# Mutating a nanobody against a Sphingobacterium universal stress protein

A tyrosine on one helix marked this site on the target, a universal stress protein family member from Sphingobacterium. Two aromatic rings of the starting nanobody rested against it, and an asparagine hydrogen-bonded to it. Every structure and every effect on binding described here was predicted by computer, not measured.

Target sequence: MAKATRVLIPSDFTIDSLFFVIESIEQSKAEQLDVILVYGNRSSTSISELLGITLEDQLHDLQSEDFLKACQMICHRYESRKLTIYADILGADNPNYLQHYLKGARIDEVKIPADYQFEKRTRHFFDVAQALLHLKSRAKHIPIVERAGISKTGSNVLADLFFNKKWYVNY

Starting nanobody: EVQLVESGGGLVQAGESLRLSCAASGSTSIINIAGWYRQPPGKQREGVAAILFFDKTGYAESVKGRFAISKANAKNTVYLQMNSLRPEDTAVYYCKVSAFGRDYWGQGTQVTVSS

Modelled complex:
């Protein structure tokens, strides 16, 4: 049995960003695929905030109902690949943290959308894609690949999912 | 997909020390934030200590200088060293680990400090 290949993709958790996720799935030859979507939000230095704020609450605030439904529909479309989509928040942009995260999450590949402008959704947002590109020469055991943006395949699949659920860019 | 097992609780006399351990399985390391919480008898759960991925630590005021949180990434384990224990430290202690967009909680370990 082949292990799931784990691909990390920087995300702003918008529906528009899912085009690149679909492209990444279509281009992958893995029999089983885990996609980890990460948003960059520097952790608070206040202990009362750290102890009181849950990751689930932060993700809930960032992931609209429509985004979550779109992710579920993508997982359903690719269920023969046993696709799982995870979402996470990265709390720091320094190289040591990022290397620790990639190793601890057993990431096999990082895929970064070229020329994509991430939406700043929080006060302490940081660009995960740029932080990972800076790390590229240091993380020799994990490929960090920047790929060209949206193709017709990803756009067509996403549009088809929305038409079948009668979604029209109105959240 | 992450399961946590706490250990190291027990009954001790005031002034003594205990070391709690929280071992994570299903993941090879603690990825974002780990922390310890406690629920005293008849009270709400409260935060005790947190450790960030950089070994930056923070403590509730009531335990500063007495408790120390640490981690061993190679063992996927978080520790809470509790020194100079007081009867008011009596509680069920829980560890929490955040990974893959979820918060995971241990089942809790009882710490009882007799006067």
């Amino acid at each position: 049995m082949a292990k799931a290949t784990r691909v990390l993709i920087p995300s702003d958790f918008t529906i528009d960003s899912l085009f690149f996720v679909i492209e990444s799935i279509e281009q992958s030859k893995a029999e089983q695929l885990d996609v980890i979507l990460v948003y960059g939000n520097r952790s608070s230095t206040s202990i009362s905030e750290l102890l009181g704020i849950t990751l689930e609450d932060q993700l809930h605030d960032l992931q609209s109902e429509d985004f979550l439904k779109a992710c579920q529909m993508i997982c359903h479309r690719y269920e023969s690949r046993k696709l799982t989509i995870y979402a996470d928040i990265l709390g720091a942009d320094n190289p040591n943290y990022l290397q620790h995260y990639l190793k601890g999450a057993r990431i096999d590949e990082v895929k970064i959308p070229a020329d994509y402008q991430f939406e700043k959704r929080t006060r302490h947002f940081f660009d995960v894609a740029q932080a990972l590109l800076h790390l590229k020469s240091r993380a020799k055991h994990i490929p960090i690949v920047e790929r060209a943006g949206i193709s017709k395949t990803g756009s067509n699949v996403l549009a088809d999912l929305f038409f079948n659920k009668k979604w029209y860019v109105n959240y | 997909e992450v399961q946590l097992v706490e250990s190291g609780g027990g009954l001790v006399q005031a002034g003594e020390s205990l070391r709690l351990s929280c071992a994570a399985s299903g993941s090879t390391s603690i990825i974002n934030i780990a922390g310890w919480y406690r629920q005293p008898p008849g009270k709400q759960r409260e935060g005790v200590a947190a450790i960030l991925f950089f070994d930056k630590t923070g403590y509730a005021e009531s335990v500063k200088g007495r408790f120390a949180i640490s981690k061993a990434n190679a063992k996927n384990t978080v520790y809470l060293q509790m020194n100079s224990l007081r009867p008011e430290d009596t509680a069920v202690y829980y560890c929490k680990v955040s990974a893959f967009g979820r918060d995971y909680w241990g089942q809790g370990t009882q710490v009882t400090v007799s006067s």

Residues are numbered sequentially along each chain, not by an antibody scheme. All mutations were in the nanobody, and each candidate was compared with the parent sequence, the best design up to that point.

1. S29G+I30F changed two CDR1 residues that only grazed the target, S29 at G104 and I30 at H100. Computed binding went up sharply, and this became the parent sequence. G29 made no steady contact, while F30 packed against the target's Y97, H100 and Y101. A broad ring plausibly suited that aromatic cluster, though the two mutations came together.

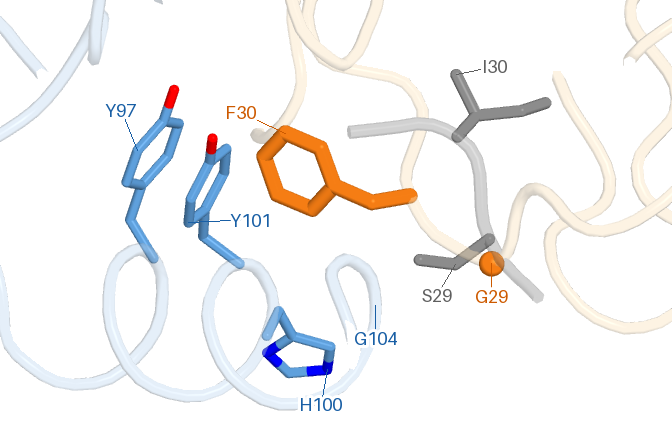
S29G+I30F near target Y97, H100, Y101 and G104, with old side chains gray, new ones orange and target residues blue. Throughout, dashed lines are the polar contacts of just the one model drawn; the discussion ignores those that don't recur across predictions.

2. I33Y+R102L replaced a CDR1 isoleucine that brushed target S43 and L50, and a CDR3 arginine salt-bridged to target E56. The candidate was expected to be a much weaker binder. Y33 hydrogen-bonded to the target's L55 backbone, but L102 could only pack on E56. Losing the charge pair may have hurt, though neither mutation was isolated here.

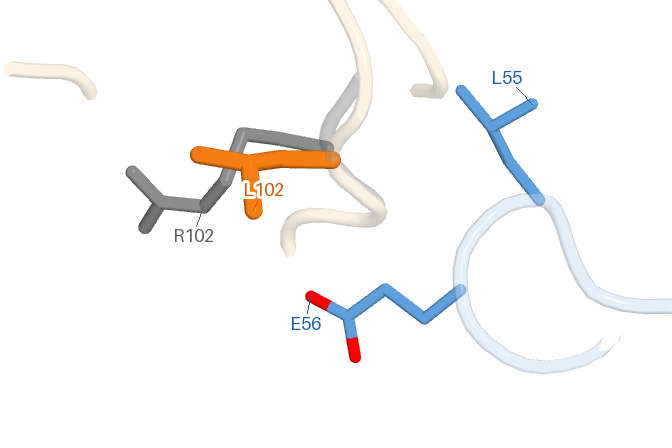
R102L beside target L55 and E56.

3. F30R+D103K put positive charges in place of the ring on the aromatic cluster and a CDR3 aspartate that hydrogen-bonded to target T54 and the backbone of L55 and E56. Predicted binding fell steeply, and no reliable complex emerged. Lysine might seem a match for acidic E56, but its side chain cannot accept hydrogen bonds as aspartate does. Either mutation could have been responsible.

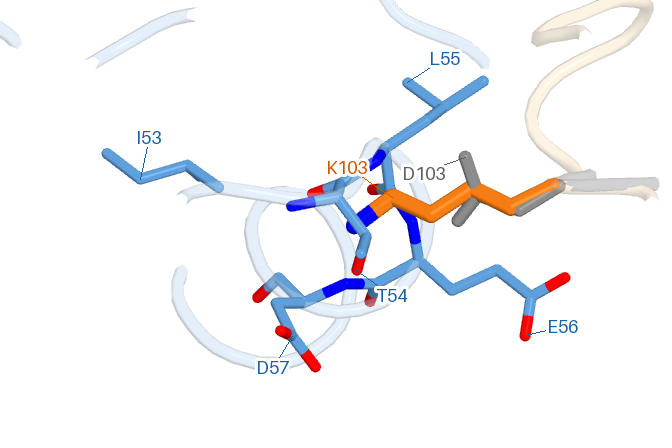
D103K laid onto the parent's pose, with target I53, T54, L55, E56 and D57.

4. A34S+F54N altered a CDR1 alanine with no steady target contact and a CDR2 phenylalanine lying against target A92, N94 and Y97. The pair was expected to enhance affinity and was carried forward. Neither new residue kept in touch with the target, so the contacts left the gain unexplained.

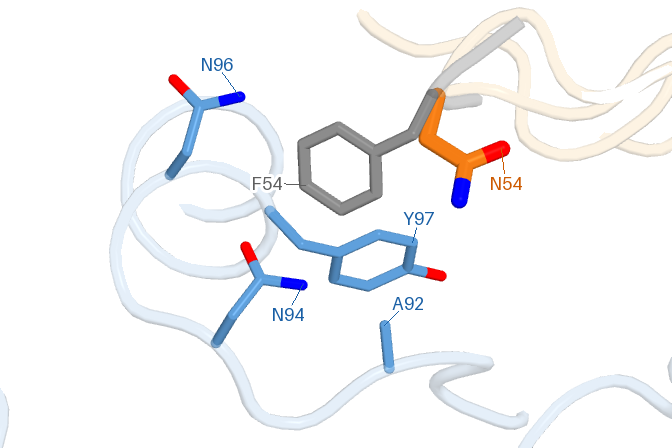
F54N near target A92, N94, N96 and Y97.

5. G101M added a side chain to a CDR3 glycine whose backbone hydrogen-bonded to target D88. Computed binding went down. Methionine kept that bond and packed on target Y86 and D88, but the nanobody's S98 left target L55, its F100 left G104, and its R102 lost the salt bridge. The loop seemed to shift, although that need not explain the decline.

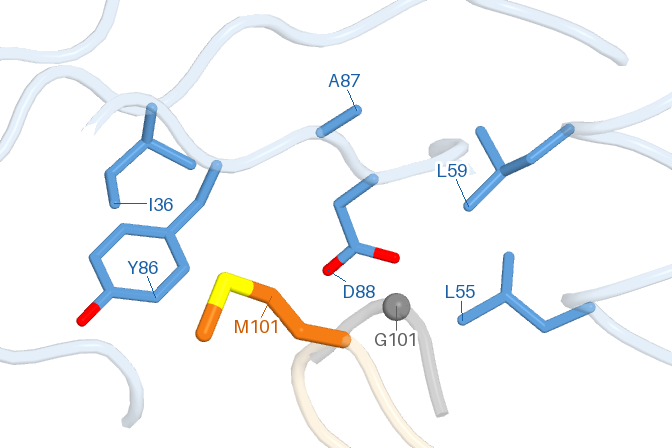
G101M among target I36, L55, L59, Y86, A87 and D88.

6. G29R+F100L changed the glycine skimming target G104 and the CDR3 ring packed on target Y101, G104 and A105. A weaker binder was predicted. R29 formed a backbone-to-backbone hydrogen bond with G104, while L100 made only glancing contacts. Leucine may have covered this patch less well, though arginine's share was unknown.

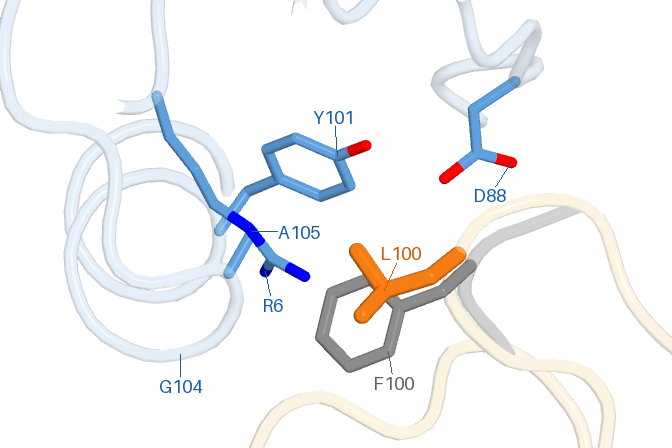
F100L near target R6, D88, Y101, G104 and A105.

7. R102W exchanged the arginine paired with target E56 for a large, neutral ring. It was expected to reduce affinity greatly. Tryptophan hardly reached target L55 and E56, and the nanobody's F100 moved from target Y101 and G104 toward R6, I36 and Y86. Arginine may have helped position the loop as well as supplying charge.

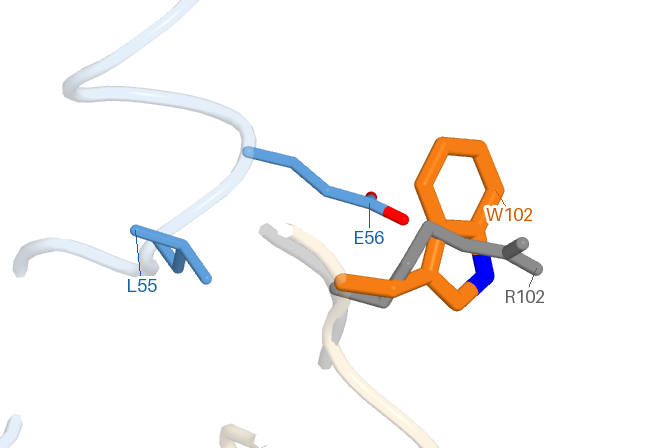
R102W beside target L55 and E56.

8. G101R+R102L moved the arginine one place earlier in CDR3, replacing both the glycine bonded to target D88 and the partner of target E56. Computed binding dropped. R101 packed on target Y86 and D88 and kept the backbone bond, but formed no salt bridge, and L102 only brushed L55. The relocated charge apparently could not fully stand in for the original.

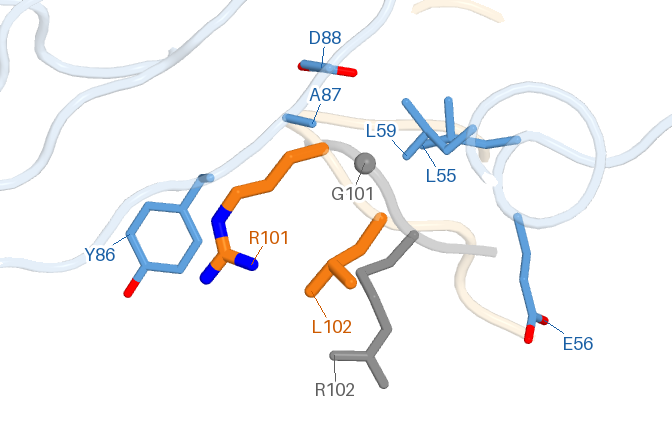
G101R+R102L with target L55, E56, L59, Y86, A87 and D88.

9. G29S+N32W restored the starting serine near target G104 and enlarged the CDR1 asparagine that packed on and hydrogen-bonded to target Y97. The result was expected to be a far weaker binder, and its placement on the target was uncertain. Tryptophan may have been too bulky for the asparagine's niche, though this pair alone could not show it.

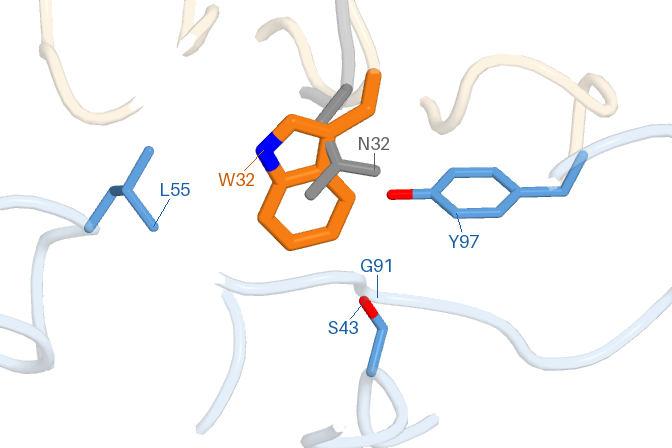
N32W among target S43, L55, G91 and Y97.

10. A99T+D103N changed a CDR3 alanine in slight contact with target L55 and neutralized the aspartate bound along target T54 to E56. Computed binding went down heavily, leaving no dependable pose. Asparagine would remove the like-charge pairing with E56, but it accepts hydrogen bonds less strongly than aspartate. Crowding by the branched threonine was another possible cause.

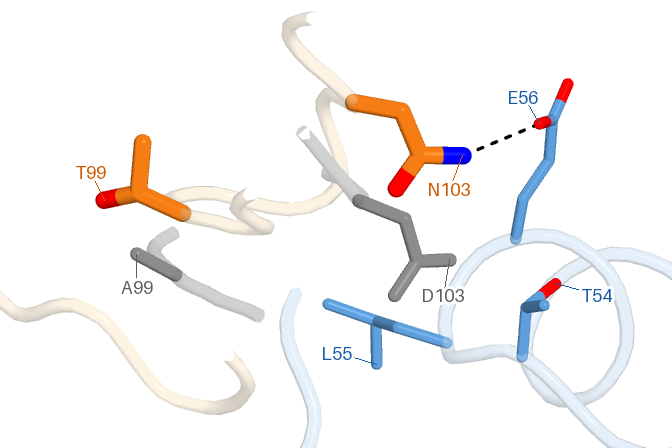
A99T+D103N near target T54, L55 and E56.

11. F30V shrank the ring that lay against target Y97, H100 and Y101. This single mutation was expected to reduce affinity severely, and the complex could not be modelled with confidence. Valine, like the original isoleucine, is branched and nonaromatic, and it probably could not span the three rings.

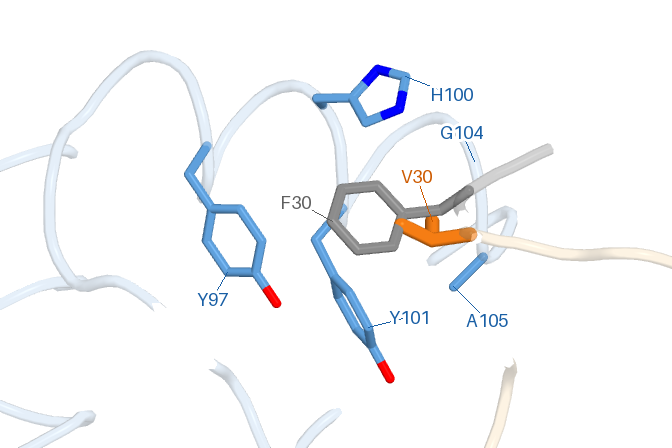
F30V facing target Y97, H100, Y101, G104 and A105.

12. G29S, now alone, replaced the glycine at the edge of target G104. Computed binding stayed about level, and the parent sequence was kept. Serine added a hydrogen bond to the G104 backbone without evident benefit. This pointed to I30F as the source of candidate 1's gain and to N32W as the source of candidate 9's loss.

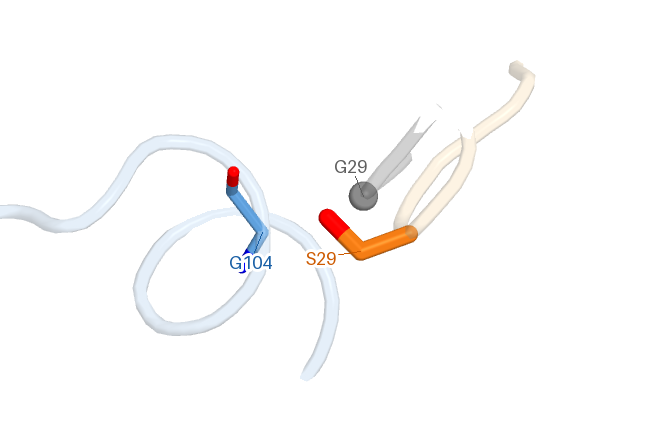
G29S next to target G104.

13. F100V put a small branched residue where the CDR3 ring covered target Y101, G104 and A105. The candidate was expected to be a weaker binder. Valine reached only Y101 and A105, and nearby nanobody residues lost contacts with target T54, L55 and E56. Together with the leucine result, this suggested that the patch preferred a larger, flat side chain.

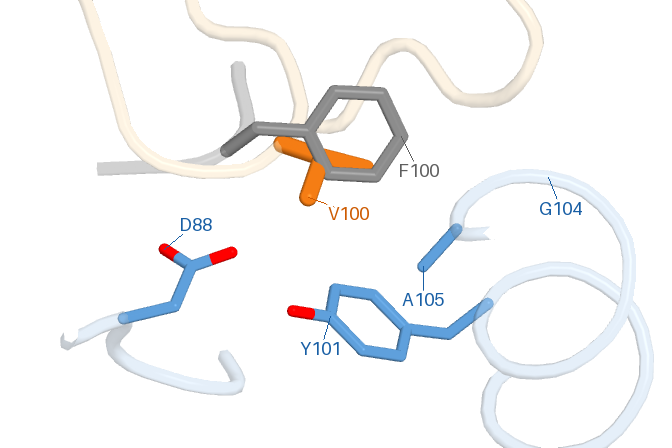
F100V near target D88, Y101, G104 and A105.

14. R102L, by itself, removed the arginine that paired with target E56. Computed binding fell a long way. Leucine scarcely met target L55 and E56, and the nanobody's F100 again left target Y101 and G104. The resemblance to R102W supported a role for arginine in seating CDR3, and this mutation could have accounted for candidate 2's loss.

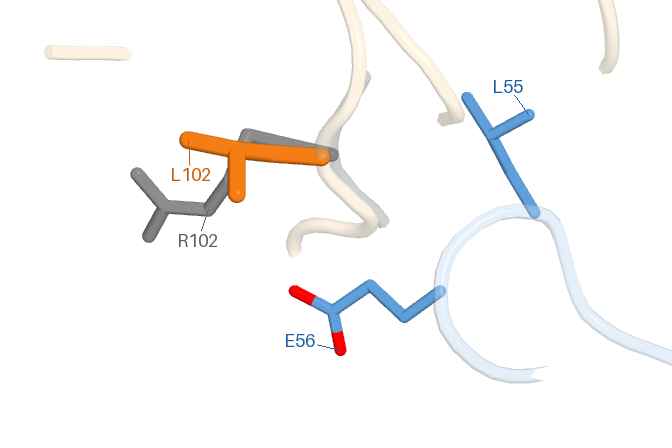
R102L with target L55 and E56.

15. G101L placed leucine at the glycine whose backbone bonded to target D88. Predicted affinity was essentially unchanged, so the parent sequence stayed. Leucine made the same contacts as methionine had, and the same ones disappeared, including the R102 salt bridge. The contacts therefore did not explain why the two differed, and that bridge alone seemed not to be decisive.

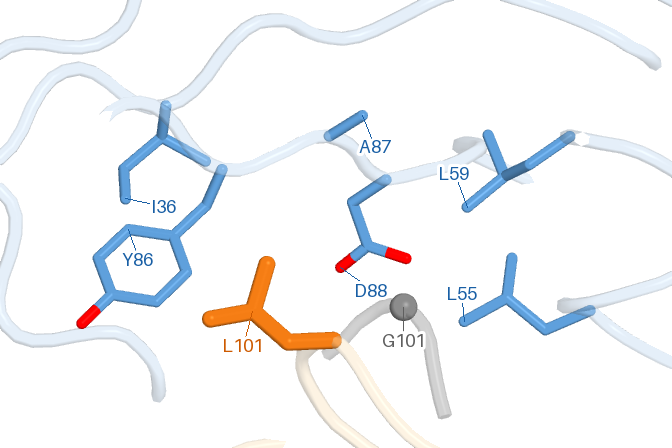
G101L among target I36, L55, L59, Y86, A87 and D88.

16. K56E reversed the charge of a CDR2 lysine that packed on target T45. Computed binding went up, and the mutation was kept. The new glutamate had no steady target contact, and the nanobody's framework Y37 lost its hydrogen bond to the target's L51 backbone. These contacts offered no reason for the gain.

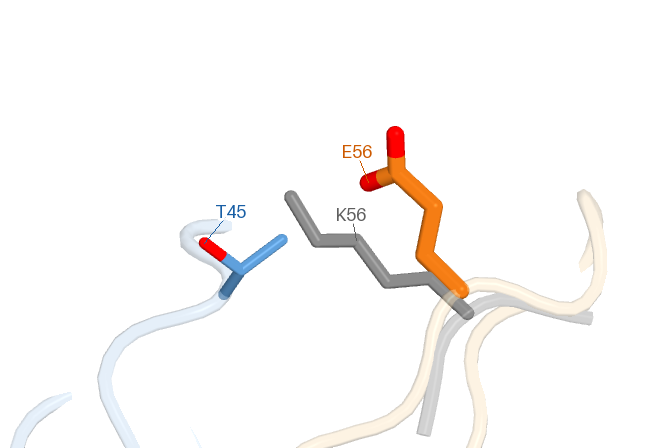
K56E near target T45.

The best design was candidate 16, carrying S29G+I30F+A34S+F54N+K56E. It was expected to be a much stronger binder than the starting nanobody, and its interface was modelled with confidence.

Final nanobody: EVQLVESGGGLVQAGESLRLSCAASGSTGFINISGWYRQPPGKQREGVAAILFNDETGYAESVKGRFAISKANAKNTVYLQMNSLRPEDTAVYYCKVSAFGRDYWGQGTQVTVSS

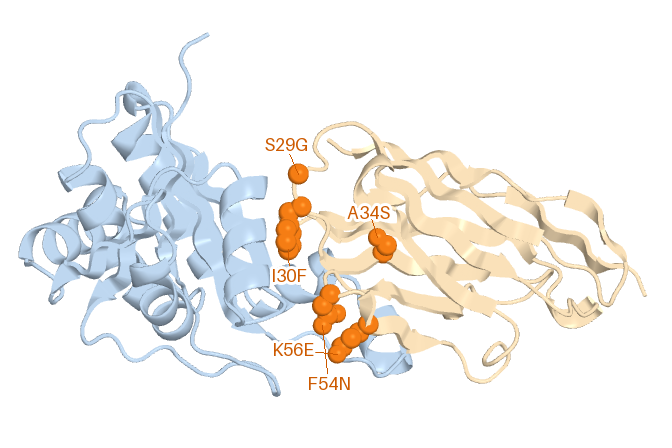
The whole final complex, with the target pale blue, the nanobody pale orange and side chains that differ from the start as orange spheres.

For this target, the predictions favored aromatic rings on the helix running from Y97 to A105. The nanobody's F30 covered target Y97, H100 and Y101, and its F100 covered target Y101, G104 and A105, with its F53 and compact, polar N32 also meeting Y97. In CDR3 they favored D103, which hydrogen-bonded along target T54 to E56 despite the like charge, though it was never mutated alone. They also favored R102, even though its salt bridge was not a steady feature of the final model.

Elsewhere, the nanobody's Y37, L52 and S98 packed on target L51, S43 and L55, respectively. Position 101 bonded to target D88 through its backbone and gained nothing from a side chain. Position 29 accepted glycine or serine, and the favored S34, N54 and E56 of the nanobody made no steady contact. The changes to avoid, by these predictions, were smaller aliphatic residues at 30 or 100, hydrophobic ones at 102, methionine at 101 and probably bulk at 32.